The target is the bacterial hydrogenase nickel incorporation protein HypA.

Target sequence: MHELSLLNDLFKKIETVVMDNNAERATHVTVQLGALAHISPNHLREHFDQAKPGTSAENADLEVHLTEQNHPQAQDIMLESIEVE

Starting nanobody, numbered sequentially along the chain, as is the target: QLQLVESGGGLVQAGGSMRLSCAASRNVVGVYLGWHRQAPGKQRELVAKILDSSTILADSVKGRFTISRDNTKNTVYLQMNSLKVEDTAVYYCAAEGRFSGKTYWGQGTQVTVSS

All structures and binding effects here are model predictions, and experiments might show otherwise.

The first trial combines S53D in the binder's CDR2 with G97H and S100T in CDR3, and is flagged for a possible large loss of affinity. In the parent sequence, S100 makes a backbone hydrogen bond with target L79, G97 grazes target E80, and S53 has no lasting contact. The variant cannot be placed reliably, so the cause is unclear.

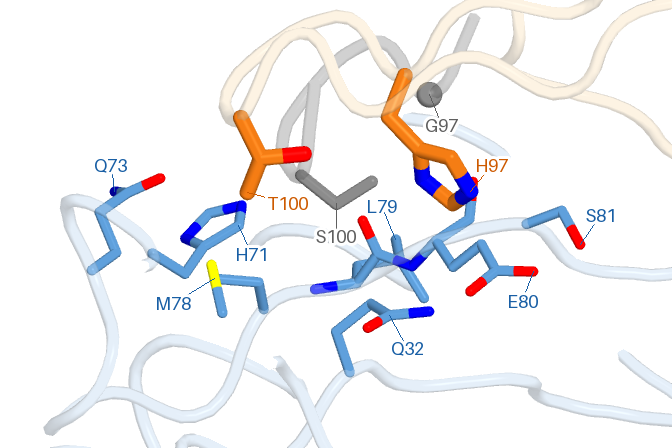
S100T and G97H, laid onto the earlier pose near target L79 and E80, with old side chains gray, new ones orange and target residues blue. Throughout, dashed lines are the polar contacts of just the one model drawn; the text goes by what most predictions agree on, which may be fewer bonds.

According to the model, G30I in CDR1 likely diminishes binding greatly. The glycine lies just within reach of target V17 and E80, and no dependable pose emerges with isoleucine. This parent's arrangement of loops may leave little room for a branched side chain.

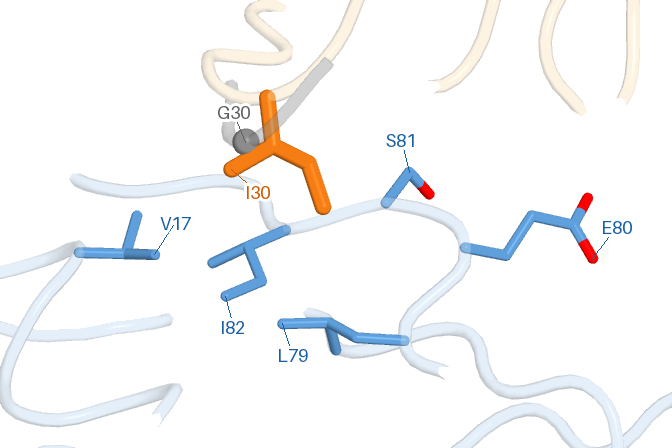
G30I near target V17 and L79 to I82.

The binder is next altered by N27H, V29Y and Y104R, and its predicted grip is greatly loosened. Binder V29 ordinarily nestles between the target's helix (V17, N21) and strand (I82, V84), while Y104 hydrogen-bonds to target H65 and E80. Tyrosine may be too large for the valine's place, though the pose is too uncertain to tell.

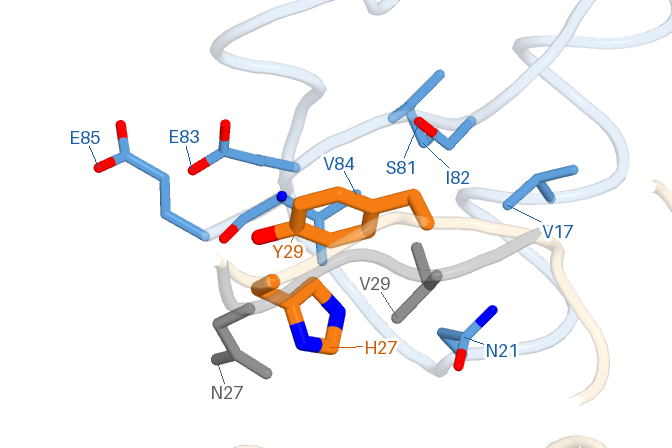
V29Y and N27H, laid onto the earlier pose near target V17, N21, I82 and V84.

R26N, V29Y and F99Q together raise the prospect of a large affinity loss. They remove the charge that pairs binder R26 with target E63 and E83, enlarge residue 29 again, and take away the ring resting on target K13, V17 and L79. Any of these could explain why no credible complex results.

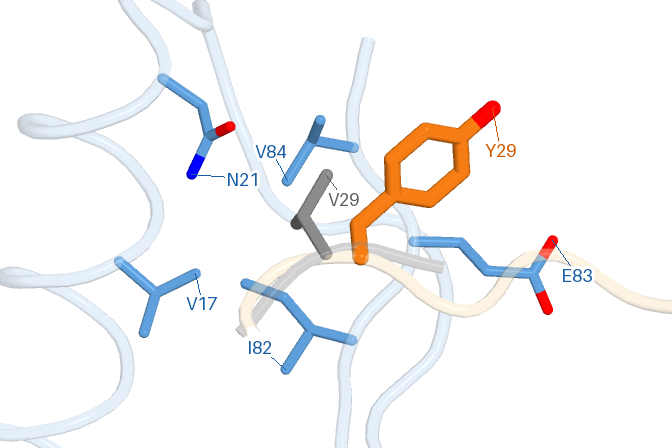
V29Y, laid onto the earlier pose near target V17, N21 and I82.

From what the model says, N27H, G97H and F99H together likely enhance binding. The pose shifts. Where N27 only skimmed the strand, H27 forms a backbone hydrogen bond with target V84 and touches target N21. H97 adds a ring against target T30, H65 and E80, with a hydrogen bond to target S81. H99 exchanges the phenylalanine's contacts for packing against target M78 and E80 and backbone hydrogen bonds to target Q32 and E80. Histidine can both pack and hydrogen-bond, which plausibly suits this polar sheet. The three substitutions share the credit and enter the parent sequence.

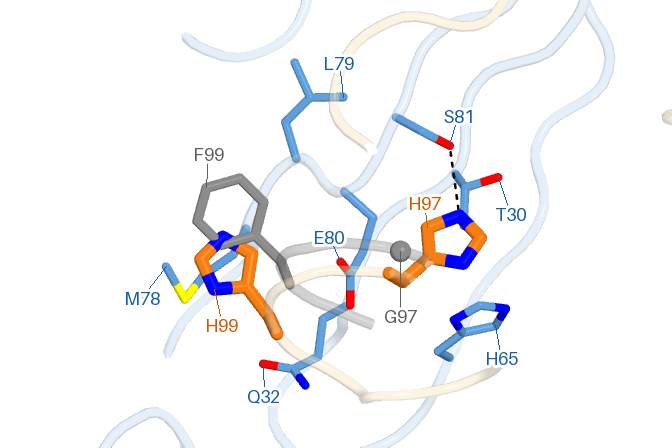
F99H and G97H near target T30, H65, M78 and E80, with the old binder laid onto the new pose.

With H97Y, the modelled grip is much looser. The histidine's contacts with target T30, H65, E80 and S81 give way to an unresolved pose, suggesting that the longer phenol fits this site poorly.

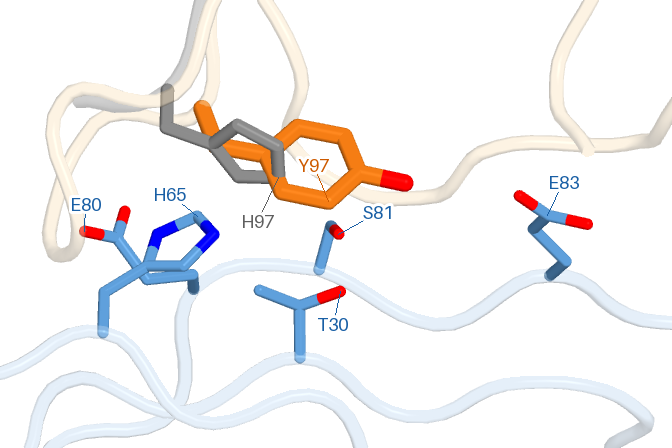
H97Y, laid onto the earlier pose near target T30, H65, E80 and S81.

The trial of R26L, V28G and S100Y is flagged for a possible steep fall in affinity. In the parent sequence, R26 and V28 both lean on target E83, the arginine forming a salt bridge, and S100 hydrogen-bonds to target H65 and E80. Lost charge, a floppier CDR1 and added bulk could each contribute, but the new contacts cannot be established.

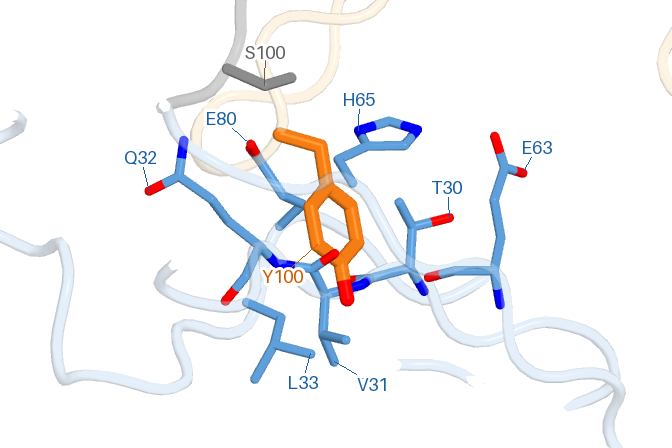
S100Y, laid onto the earlier pose near target Q32, H65 and E80.

The model suggests that H97N, S100H and K102E sharply diminish binding, leaving no trustworthy pose. Binder K102 had formed a salt bridge with target E63, which glutamate would be expected to repel. Two of the binder's partners for target H65 and E80 also change, so charge may be only part of the cause.

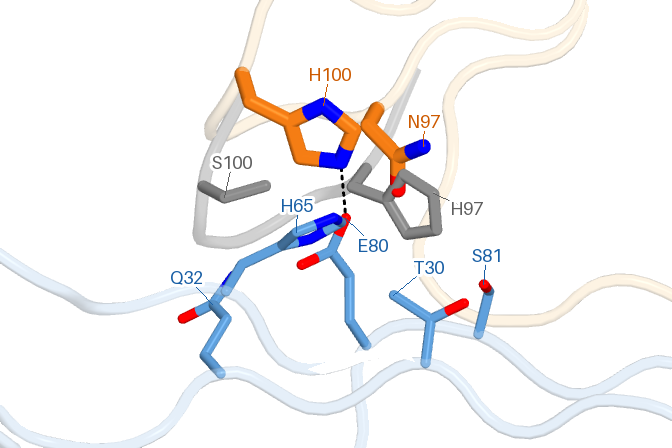
H97N and S100H near target T30, Q32, H65 and E80.

Altering the binder by S54L leaves its predicted grip about as it was. Neither serine nor leucine at this CDR2 position keeps contact with the target, and the substitution is not retained.

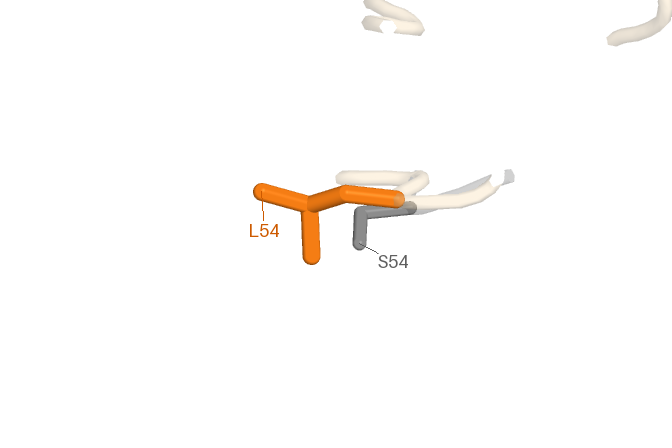
S54L, with no target residue close enough to draw.

For R26H, V31I and S100K, the forecast is a loss of affinity. H26 keeps a hydrogen bond to target E83 but lacks the salt bridge, and I31 finds no lasting partner. K100 holds target H65 only through a backbone bond, and residues 98 to 100 all lose their hydrogen bonds to target E80. Lysine's charge apparently cannot make up for that network.

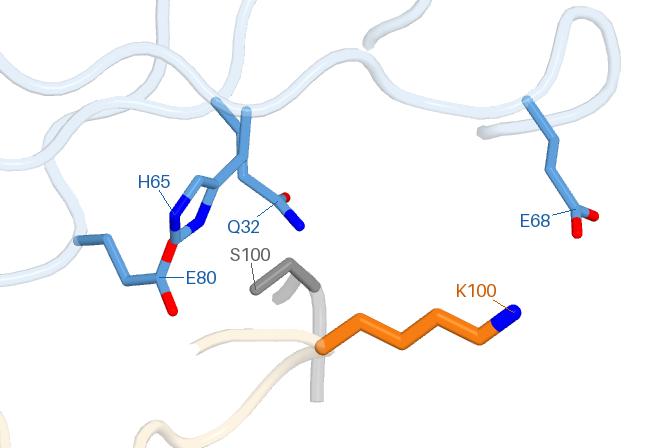
S100K near target Q32, H65, E68 and E80.

By the model's account, V28Y, V29L and Y104N likely weaken binding severely. The valines had rested on target E83 and V17, with V29 bonded to the backbone of target I82, and Y104 had hydrogen-bonded to target E63. Larger CDR1 side chains might disturb the backbone pairing, although no reliable structure shows this.

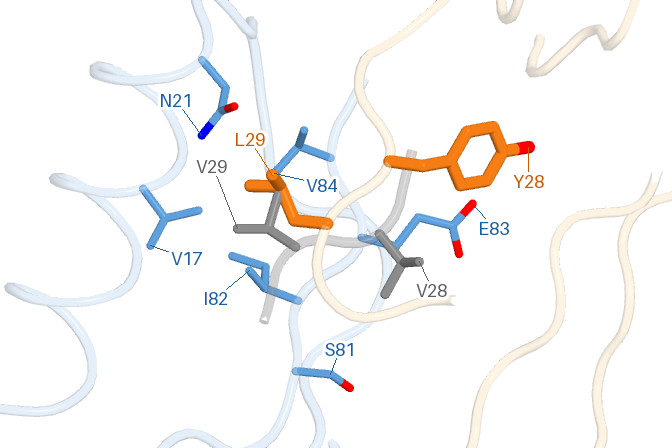
V29L and V28Y near target V17, I82 and E83.

The binder is then altered by Y104K, and its computed grip tightens. The tyrosine's hydrogen bond to target E63 disappears, as does the salt bridge from binder K102, while H99 gains contact with target Q32. The lysine has no steady partner, so the contacts do not explain the gain; general attraction to an acidic surface is one possibility. K104 joins the parent sequence.

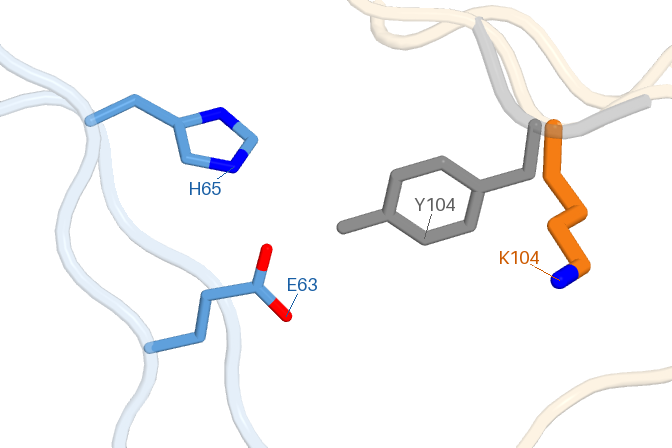
Y104K near target E63 and H65.

V29L, H99L and S100H are flagged for a possible large affinity loss. They replace the valine beside target V17 and two CDR3 residues hydrogen-bonded to target E80. Both loops may be disturbed, but the variant has no settled pose to inspect.

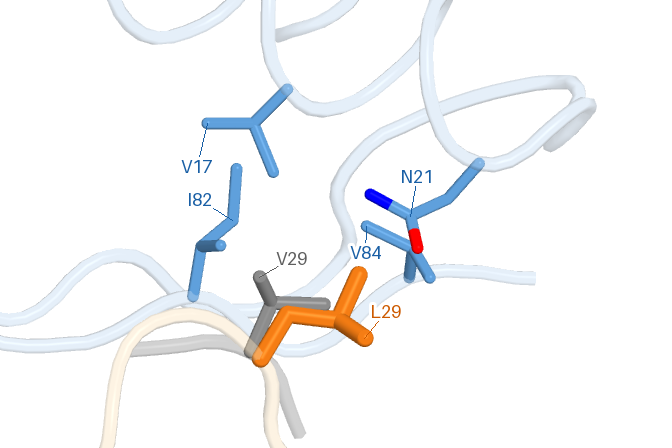
V29L near target V17, N21, I82 and V84.

The model indicates that G30I, S53D and the reversion K104Y likely enhance binding. Where glycine hardly reached the target, I30 packs against its V17, L79, E80, S81 and I82. Binder V29 trades target V17 for N21, I82 and V84. D53 has no stable contact and Y104 only brushes target E63 and H65, so isoleucine is the most plausible contributor, though it is not tested alone here. Its contrasting result in the starting design suggests that the shifted pose makes room for it. All three are carried forward.

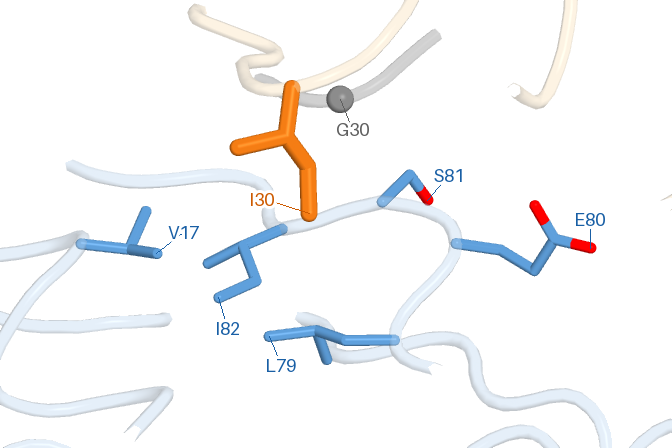
G30I beside target V17, L79, E80, S81 and I82.

After I30Y, the predicted grip is looser. Tyrosine keeps target V17 and L79 but loses E80, S81 and I82, and binder V29 gives up its recent gains. A flat ring seems to fill the space between helix and strand less well than a branched aliphatic group.

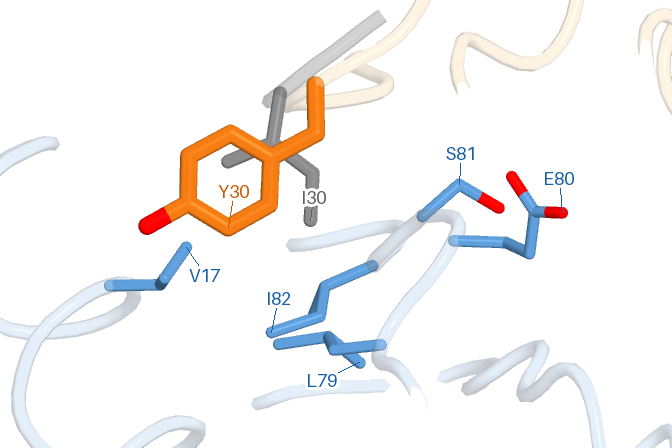
I30Y near target V17, L79 and I82.

H27N, H97F and R98Q bring a forecast of much lower affinity, with no well-defined complex. In the parent sequence, H27 pairs with target V84, H97 rests on target E80, and R98 hydrogen-bonds to target L79 and E80. Phenylalanine may be a poor neighbour for the carboxylate, but its effect cannot be separated from the others.

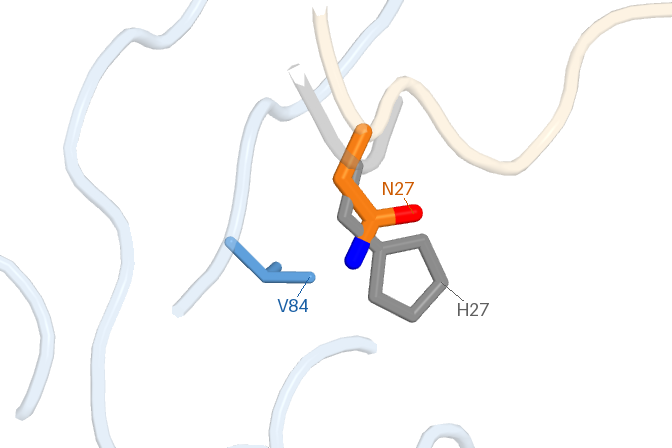
H27N beside target V84.

From what the model says, H27N, H97E and H99Y likely diminish binding greatly. N27 preserves the contacts with target V84, and Y99 keeps the histidine's contacts while adding target L79. E97, however, sets a negative charge beside target E80, and binder S100 loses a hydrogen bond to that glutamate. Repulsion is the likeliest explanation.

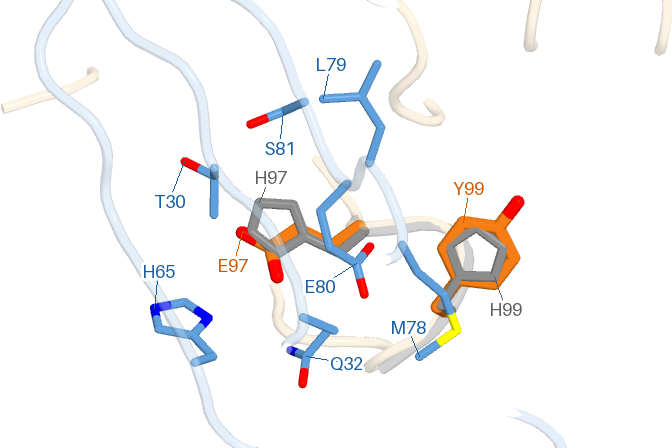
H99Y and H97E near target H65, M78, L79 and E80.

The binder is altered by H97L, and its modelled grip loosens. Leucine lies against target E80 just as histidine does, so the contacts alone do not explain the loss; the polarity or shape of the imidazole may matter.

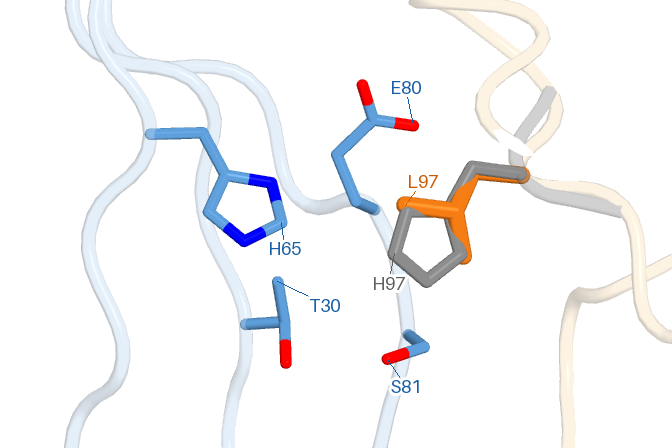
H97L near target T30, H65, E80 and S81.

The best design carries N27H, G30I, S53D, G97H and F99H. It has a confidently modelled interface and is predicted to bind far better than the starting nanobody.

Final sequence: QLQLVESGGGLVQAGGSMRLSCAASRHVVIVYLGWHRQAPGKQRELVAKILDDSTILADSVKGRFTISRDNTKNTVYLQMNSLKVEDTAVYYCAAEHRHSGKTYWGQGTQVTVSS

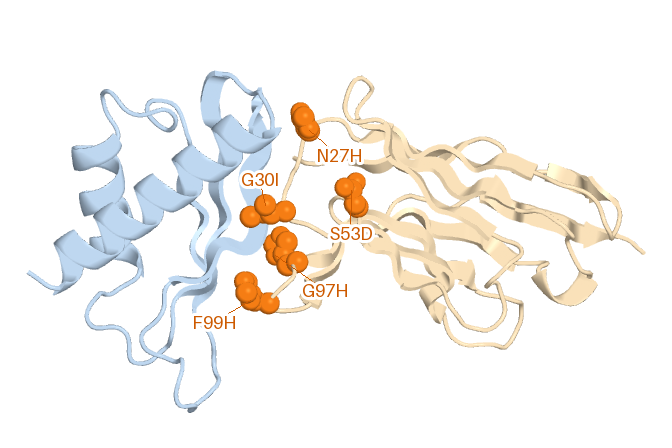
The final complex, with the target pale blue, the binder pale orange and side chains that differ from the start as orange spheres.

The predictions favor a binder that holds the target's M78 to V84 strand with both CDR1 and CDR3. In CDR1, that means arginine at 26 opposite target E83, backbone hydrogen bonds from 27 and 29 to target V84 and I82, a compact valine at 29 and, where the pose allows, isoleucine at 30 between helix and strand. In CDR3, residues 97 to 100 gather around target E80. Histidine at 97 is the best supported, outperforming both tyrosine and leucine in single substitutions, while the case for R98, H99 and the small, polar S100 rests on contacts and combined substitutions. Binder positions 53, 54 and 104 make little or no direct contact. The predictions argue against tyrosine at 30 and, less directly, against larger side chains at 29 or 100 and acidic ones facing target E63 or E80.